Researcher: The surface this binder covers is a group of strands and adjoining loops on a DUF1433 domain-containing protein from Listeria floridensis. The binder is a nanobody, numbered sequentially rather than by an antibody scheme.

The target sequence: MKNQEKELIQEQKPRIEKFLNYNFNNIKSISLTNTYTNPTGVVHIEGYINDDKKLWIDAAVSGKNGVEVVNVTNYIDDHYVKPQYRYKFKNVTDIETEEKAKKKESSSTTTPKKRTFSSRYLR

The starting nanobody: QVQLQESGGGLVQAGGSLRLSCAASGSTLSNAAVDWDRQAPGKQRELVATIYRNGSTDYADSVKGRFTISRDNAKNTVYLQMNSLKPEDTAVYYCNAYIFDSGGRLNDYWGQGTQVTVSS

Backbone model:
């Protein structure tokens, strides 16, 4: 594996892991094997899950922060997807936003101030 | 519709050679990752060789140094050159390709298999 390929894979692996663990059940390991550039110039990372090279995955490095969605084969989709995400996956940016909202909610040490209200005269 | 067709199998004496072909129709293999698998009677299917989209290759330990996977984009075909064949290589050989469809979905496709029989 070339140095640039290793660097990209190491950089993106946390995002790939976050996507897979959030949207799918029983993800026990994730192996990323190589990269390629598709005909439109987008870099992809290939790999597989659960120590089974037939459980193929492919992630486009296409977002501002990198990987947002990991493409999986129909077998993975049919056998591993969490039911609530079967028709629409949550992308990495949305997962991160949800995680920040939960962390802020659980670690709040102050009661939010009530918003000010305009008073009105009735005459 | 995507179809994969294996060919090139047959009966060969131990020590001999065969070249298997996996030809695709309905899609191109030039942008596909392709595996060769084999299944002997009563055994689980095992991965033999892989050619990745970037052209790199990988092999099962049992065939390393004897088998070579390659791609001919002009013929839309992936090959498995099998040299120094052993009776243990007797199996049905399948090609399997991972291809993005026109909607951007990743699909895997399988051929029907070709029989390789290596006599002692």
């Amino acid at each position: 594996m070339k140095n640039q390929e290793k660097e990209l894979i190491q950089e993106q692996k946390p995002r790939i892991e976050k996507f897979l663990n959030y949207n799918f059940n029983n993800i026990k390991s994730i192996s990323l094997t190589n990269t390629y550039t598709n005909p439109t110039g987008v870099v992809h990372i290939e790999g597989y899950i659960n120590d089974d090279k037939k459980l193929w995955i492919d992630a486009a490095v296409s977002g501002k922060n990198g990987v947002e969605v990991v493409n999986v084969t129909n077998y993975i989709d049919d056998h591993y997807v969490k039911p609530q995400y079967r028709y629409k996956f949550k992308n990495v940016t949305d997962i991160e936003t949800e995680e920040k909202a939960k962390k802020k909610e659980s670690s709040s040490t102050t009661t939010p101030k009530k918003r000010t209200f305009s008073s009105r005269y009735l005459r | 519709q995507v179809q994969l067709q294996e060919s090139g199998g047959g009966l060969v004496q131990a020590g001999g050679s065969l070249r298997l072909s996996c030809a695709a129709s309905g899609s191109t293999l030039s942008n596909a990752a392709v595996d060769w698998d084999r299944q002997a009677p009563g055994k689980q299917r095992e991965l033999v060789a892989t050619i990745y989209r970037n052209g790199s290759t990988d092999y099962a330990d049992s065939v390393k140094g004897r088998f070579t996977i390659s791609r001919d984009n002009a013929k839309n075909t992936v090959y498995l050159q099998m040299n120094s064949l052993k009776p243990e290589d007797t199996a049905v050989y399948y090609c399997n390709a991972y291809i993005f469809d026109s909607g951007g979905r990743l699909n895997d496709y399988w051929g029907q298999g070709t029989q390789v029989t290596v006599s002692s």

What holds them together?

Modeller: The structures and outcomes here are all computed predictions, with no experimental test behind them. The nanobody's CDR2 lies against the strands around target N34, Y36 and E46, and CDR3 reaches target N71 to N74. Both loops meet target W56, while binder aspartates pair with target K53 and K54. Each candidate is compared with the template, meaning the best design so far.

Researcher: Take Y52F+N107R. Binder Y52, in CDR2, rests against target N34 and W56, and N107, in CDR3, hydrogen-bonds to target N74. Should this candidate bind worse than the starting design?

Modeller: No, it is predicted to bind better, and it becomes the template. F52 keeps the same neighbours, suggesting the hydroxyl is dispensable. R107 only grazes target N74, and binder Y98 gains a hydrogen bond to target K54. Neither replacement can be credited separately.

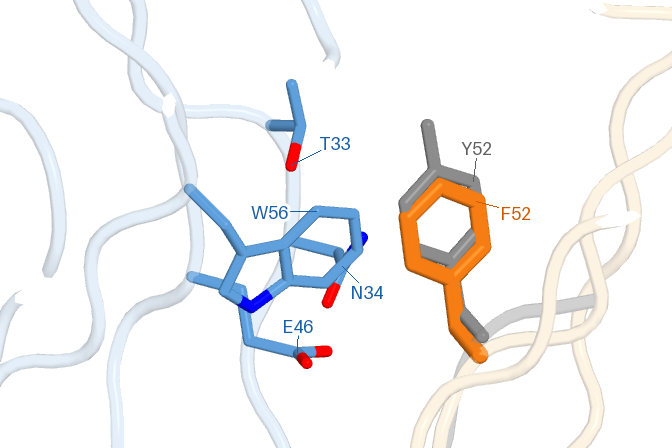
Y52F near target N34, E46 and W56, with the old side chain gray, the new one orange and target residues blue. Dashes in these pictures mark polar contacts in a single prediction; only those that persist from model to model count as bonds in the text.

Researcher: Binder R53, in CDR2, touches target Y36 and forms salt bridges with target E46 and D58. What is the predicted effect of R53G?

Modeller: Positive, so G53 is carried forward. The salt bridges go, as does binder Y98's bond to target K54, but the glycine backbone hydrogen-bonds to target E46. Binder N31 now meets target Y36, and binder N54 bonds to target E5. Removing the long side chain probably lets the loop settle more snugly.

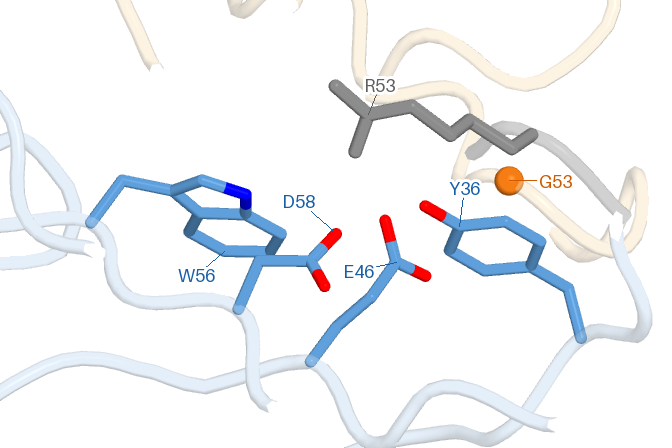
R53G beside target Y36, E46, W56 and D58.

Researcher: Consider D35Y+F100H. Binder D35, in CDR1, pairs with target K54, and F100, in CDR3, lies against target H44, D58 and N71. Does this raise, lower or preserve binding?

Modeller: It lowers predicted binding sharply, and no reliable bound arrangement emerges. Tyrosine cannot supply the charge that complements the lysine, and histidine is smaller and more polar than phenylalanine. Either or both could be responsible.

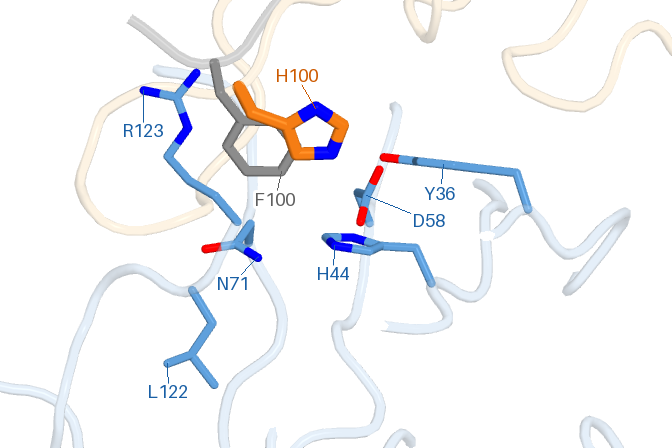
F100H overlaid on the template's pose, near target H44, D58 and N71.

Researcher: Binder N54, in CDR2, hydrogen-bonds to target E5 and the T35 backbone, and touches target N34 and Y36. Binder L106, in CDR3, nestles against target I57, N71, V72 and T73. How would N54L+L106T change engagement?

Modeller: It greatly weakens predicted engagement, leaving the nanobody's placement uncertain. Leucine's side chain cannot make the amide's hydrogen bonds, and threonine offers less nonpolar reach than leucine. This candidate cannot separate those possible costs.

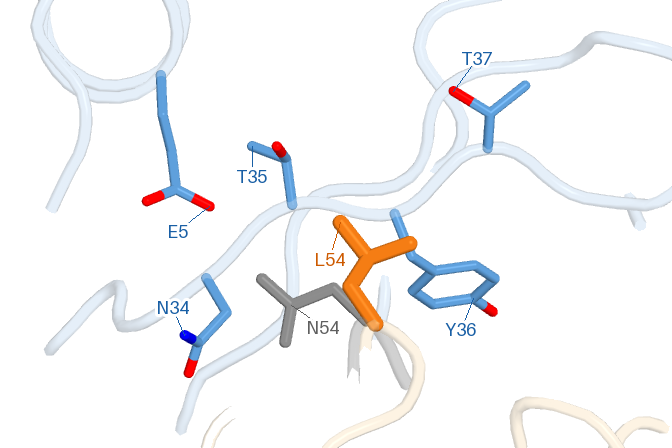
N54L overlaid on the template's pose, near target E5, N34, T35 and Y36.

Researcher: Binder G104, in CDR3, only brushes target N71. Can I order G104S without worrying about losing binding?

Modeller: No, binding is predicted to drop steeply. Serine brushes the same residue, so the contacts don't explain it. Perhaps the loop needs a backbone shape that glycine adopts more easily.

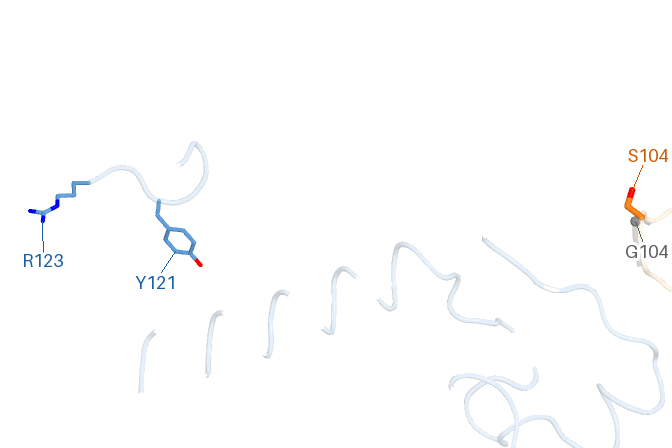
G104S with target Y121 and R123.

Researcher: Its neighbour, binder G103, has no lasting contact with the target. What would you expect G103L to do to binding strength?

Modeller: Probably nothing; the prediction is about level, and the template keeps glycine. Leucine finds no stable partner either. This position apparently has room for a side chain, so adjacent glycines in one loop need not be equally sensitive.

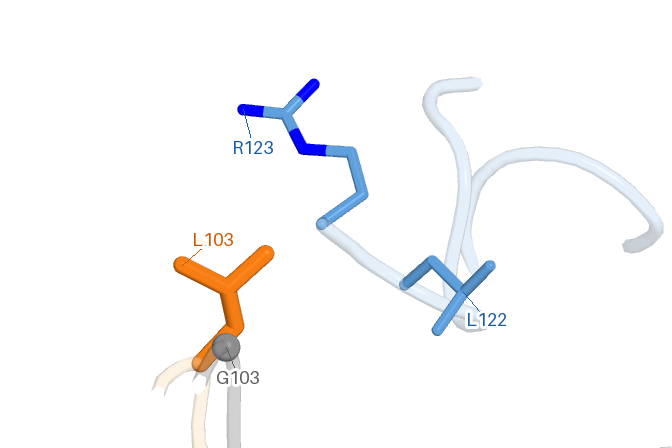
G103L with target L122 and R123.

Researcher: Now L106Y alone, replacing the binder leucine that sits against target I57 and N71 to T73. Should it bind worse than the template?

Modeller: Yes, far worse in the prediction, with no dependable docking position. The broad, rigid ring probably cannot fit where leucine does. Here the loss belongs to position 106 alone.

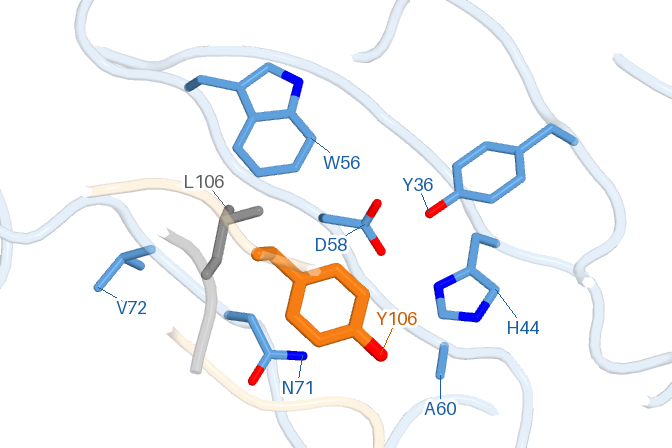
L106Y among target W56, D58, N71 and V72.

Researcher: Binder G53 bonds to target E46 through its backbone. What is the effect of G53S?

Modeller: Neutral, as modelled, so G53 stays. Serine keeps that bond, adds a side-chain bond to target E46 and touches target Y36. Binder R105 also gains a hydrogen bond to target N74 and a salt bridge with target D77. A small polar residue seems to fit, but extra contacts need not bring a net gain.

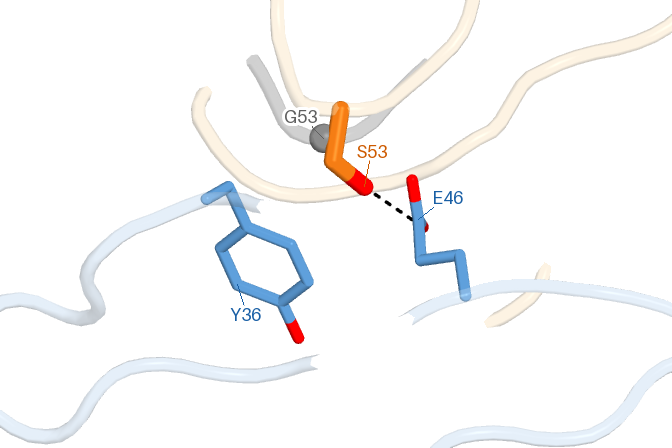
G53S beside target Y36 and E46.

Researcher: Consider A33I. Binder A33, in CDR1, rests on target W56. Does it raise, lower or preserve binding?

Modeller: It lowers predicted binding a great deal, and the complex has no trustworthy arrangement. Isoleucine branches right beside the backbone, which may crowd the tryptophan or neighbouring binder residues.

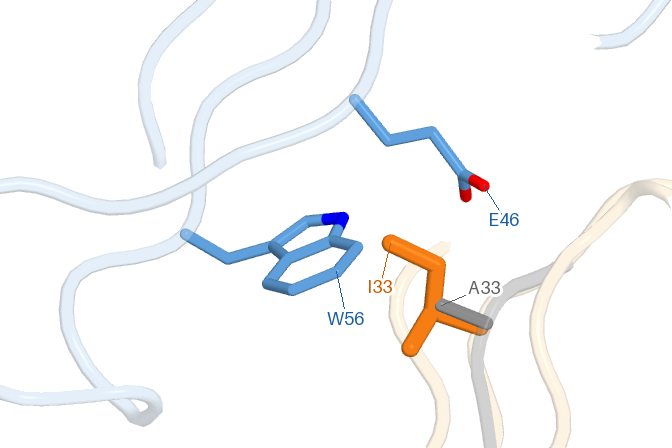
A33I overlaid on the template's pose, near target E46 and W56.

Researcher: How would N54Q change engagement? It replaces the binder asparagine that bonds to target E5 and the T35 backbone and touches target N34 and Y36.

Modeller: It weakens modelled engagement severely. Glutamine retains only the contact with target Y36. It has the same amide one carbon farther out, so the hydrogen bonds probably depend on asparagine's exact reach.

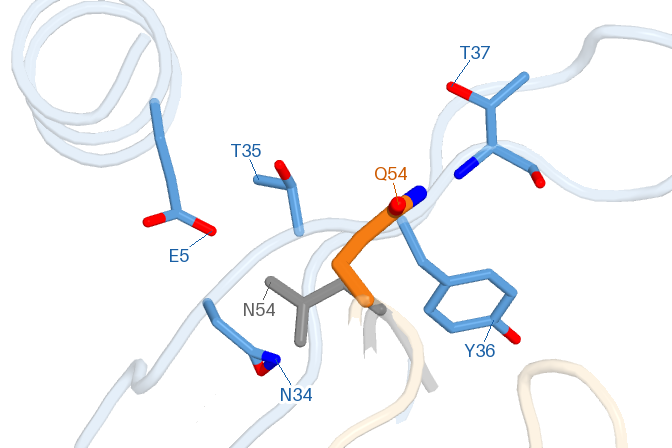
N54Q near target E5, N34, T35 and Y36.

Researcher: In the template, binder R105 in CDR3 has no persistent target partner, while L106 lies against target I57 and N71 to T73. Can I order R105S+L106M without losing binding?

Modeller: No, a large drop is predicted, with no well-defined binding position. Methionine may fill leucine's space poorly, which would fit the other losses involving position 106. Removing the arginine could matter too, so the cause remains open.

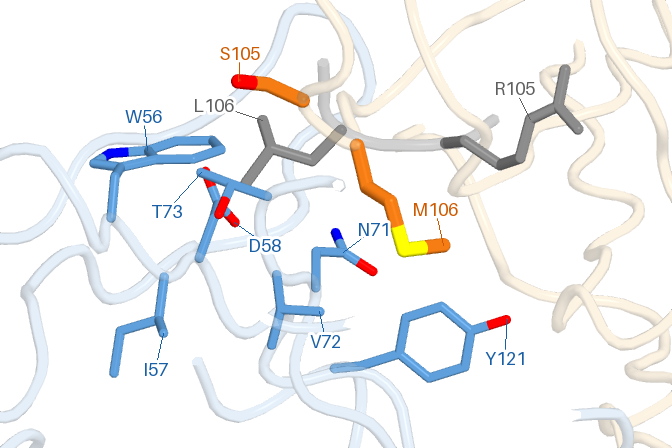
R105S+L106M with target W56, I57, N71, V72 and T73.

Researcher: Back to binder A33, against target W56. What would you expect A33K to do to binding strength?

Modeller: Probably strengthen it, according to the prediction, and K33 enters the template. The lysine still lies on target W56 and hydrogen-bonds to the backbone of target K53, despite the like charge of target K54 nearby. Binder Y98 gains a bond to the target K54 backbone, and binder L106 now reaches target W56. Size alone therefore seems not to be isoleucine's problem: a flexible, unbranched chain can apparently slip along the ring to a polar partner.

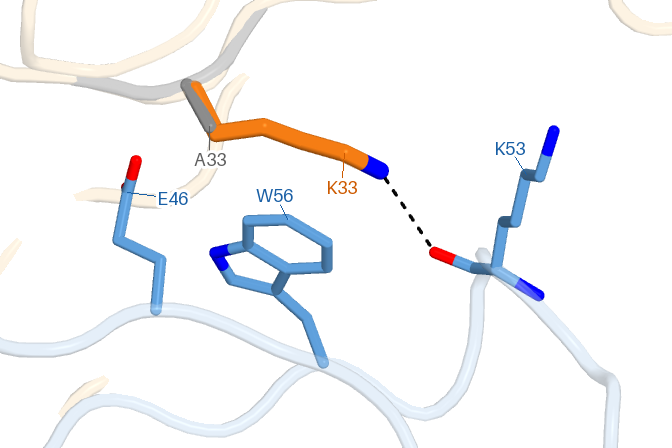
A33K near target E46, K53 and W56.

Researcher: Should G53V bind worse than this template? The binder glycine has its backbone bond to target E46.

Modeller: Yes, it is predicted to be worse. Valine presses against target Y36 and E46 without that bond. Binder N31 shifts from target Y36 to P39, binder K33 loses its bond to target K53, and binder N54 leaves target N34. Taken with arginine and serine, this suggests that anything much beyond a small side chain displaces the loops.

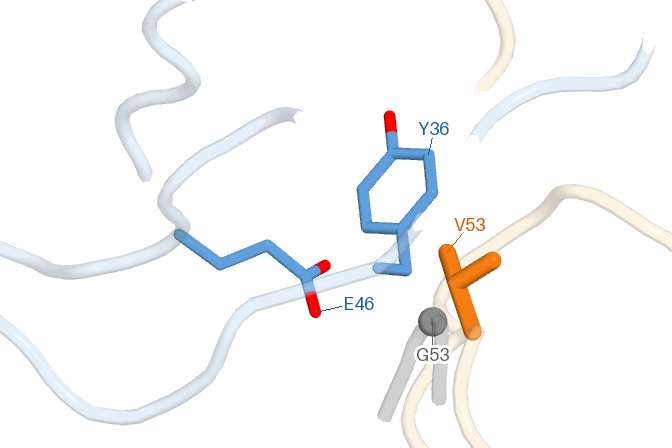
G53V beside target Y36 and E46.

Researcher: Binder Y98, in CDR3, touches target K54, W56 and T73 and bonds to the K54 backbone. What is the effect of Y98F?

Modeller: Neutral in the prediction, and the template keeps Y98. Phenylalanine has the same neighbours without the hydrogen bond, so that bond seems to contribute little overall.

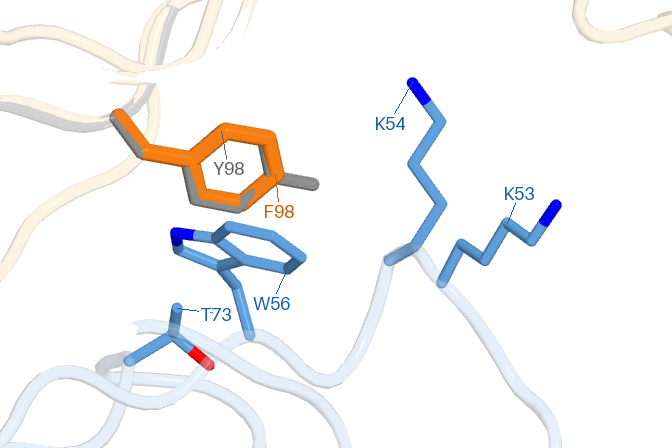
Y98F among target K53, K54, W56 and T73.

Researcher: Consider R107E, where the binder arginine only skims target N74. Does it raise, lower or preserve binding?

Modeller: It lowers predicted binding, even though glutamate hydrogen-bonds to target N74. The contacts don't account for that. Negative charge may be unwelcome in the region of target D77, but that is only an inference.

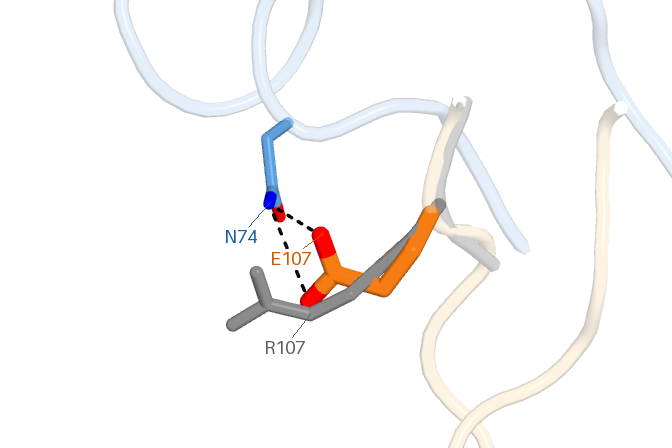
R107E beside target N74.

Researcher: How would Y98V change engagement? It removes the binder ring that touches target K54, W56 and T73, along with its bond to the K54 backbone.

Modeller: It leaves predicted engagement about unchanged, so Y98 again stays. Valine touches only target W56, and binder L106 trades its contact with target W56 for target D58. With the phenylalanine result, this suggests that modest nonpolar contact with the tryptophan is enough here.

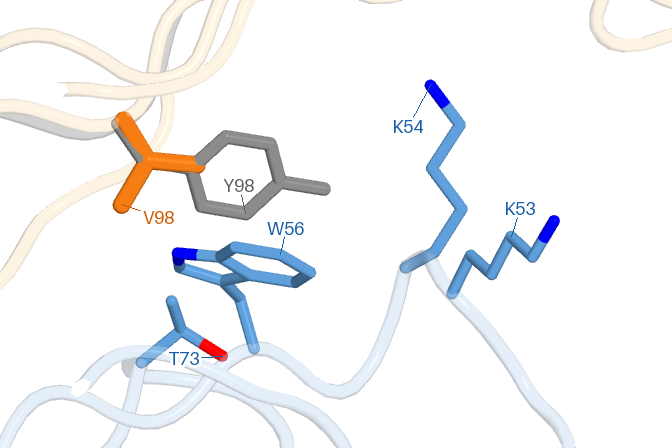
Y98V among target K53, K54, W56 and T73.

Researcher: Binder F100 lies against target H44, D58 and N71. Can I order F100R without worrying about binding?

Modeller: No, the prediction is for weaker binding. Arginine hydrogen-bonds to target H44 and forms a salt bridge with target D58. Binder R105 pairs with target D77, and binder L106 gains contact with target D58 and a backbone bond to target V72. These apparently fail to make up for the ring's flat packing surface, perhaps because burying a charge means stripping away its water.

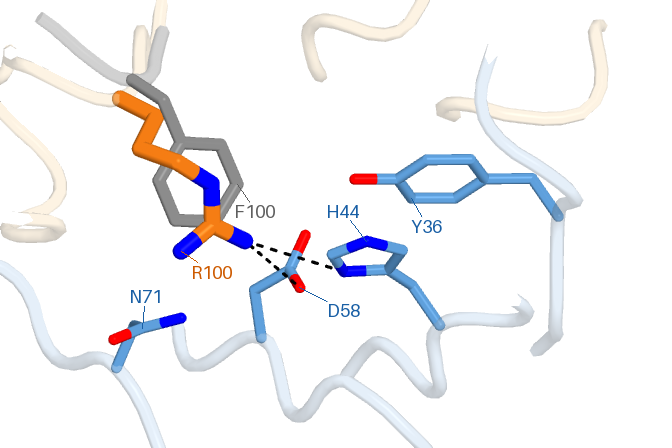
F100R near target Y36, H44, D58 and N71.

Researcher: What would you expect from F100K, replacing that same binder ring against target H44, D58 and N71?

Modeller: Probably weaker binding, as computed. Lysine makes only glancing contact with target H44 and N71. Binder L106 gains contact with target D58 and backbone bonds to target V72 and N74, evidently without compensating. Both basic residues point to a preference for the nonpolar ring, despite the nearby aspartate.

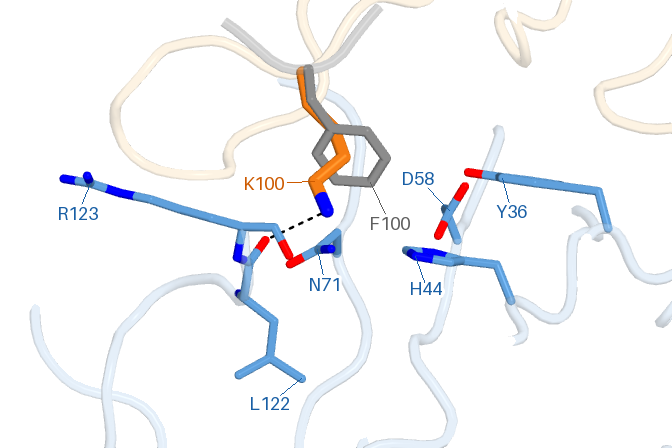
F100K near target Y36, H44, D58 and N71.

Researcher: Which design comes out best overall?

Modeller: The template carrying A33K+Y52F+R53G+N107R. It is predicted to bind far better than the start, and its modelled interface is well defined.

Its sequence: QVQLQESGGGLVQAGGSLRLSCAASGSTLSNAKVDWDRQAPGKQRELVATIFGNGSTDYADSVKGRFTISRDNAKNTVYLQMNSLKPEDTAVYYCNAYIFDSGGRLRDYWGQGTQVTVSS

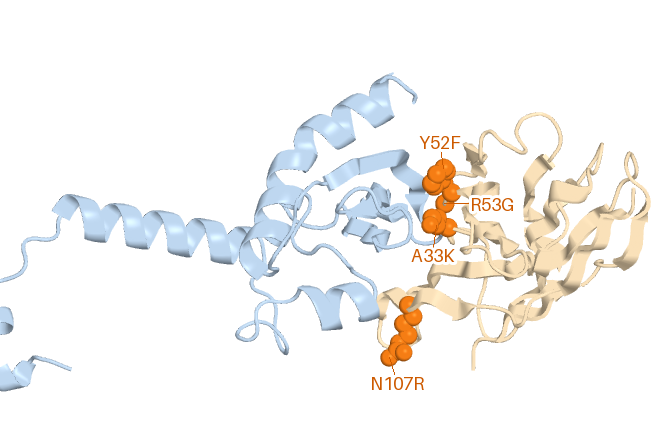
The whole final complex, with the target pale blue, the binder pale orange and side chains that differ from the start as orange spheres.

Researcher: What does this target want from a binder?

Modeller: The predictions favor close packing around target W56, which binder K33, F52, Y98 and L106 all touch. They favor leucine at binder 106 and phenylalanine at 100 against the patch around target N71, with glycine at 104. In CDR2 they favor glycine or serine at 53, facing target E46, and asparagine at 54 for its bonds to target E5 and T35. At binder 33, a flexible lysine reaching the target backbone does best of the residues tried.

Binder D35 and D37 pair with target K54, and binder D58 with target K53. They look worth keeping, though none is replaced alone. Binder 98 and 103 appear more forgiving.

The predictions argue against isoleucine at binder 33, valine or arginine at 53, glutamine at 54, a basic residue at 100, serine at 104, tyrosine at 106 and glutamate at 107. Across this surface, they favor side chains that fit the available space over those that merely add a hydrogen bond or salt bridge.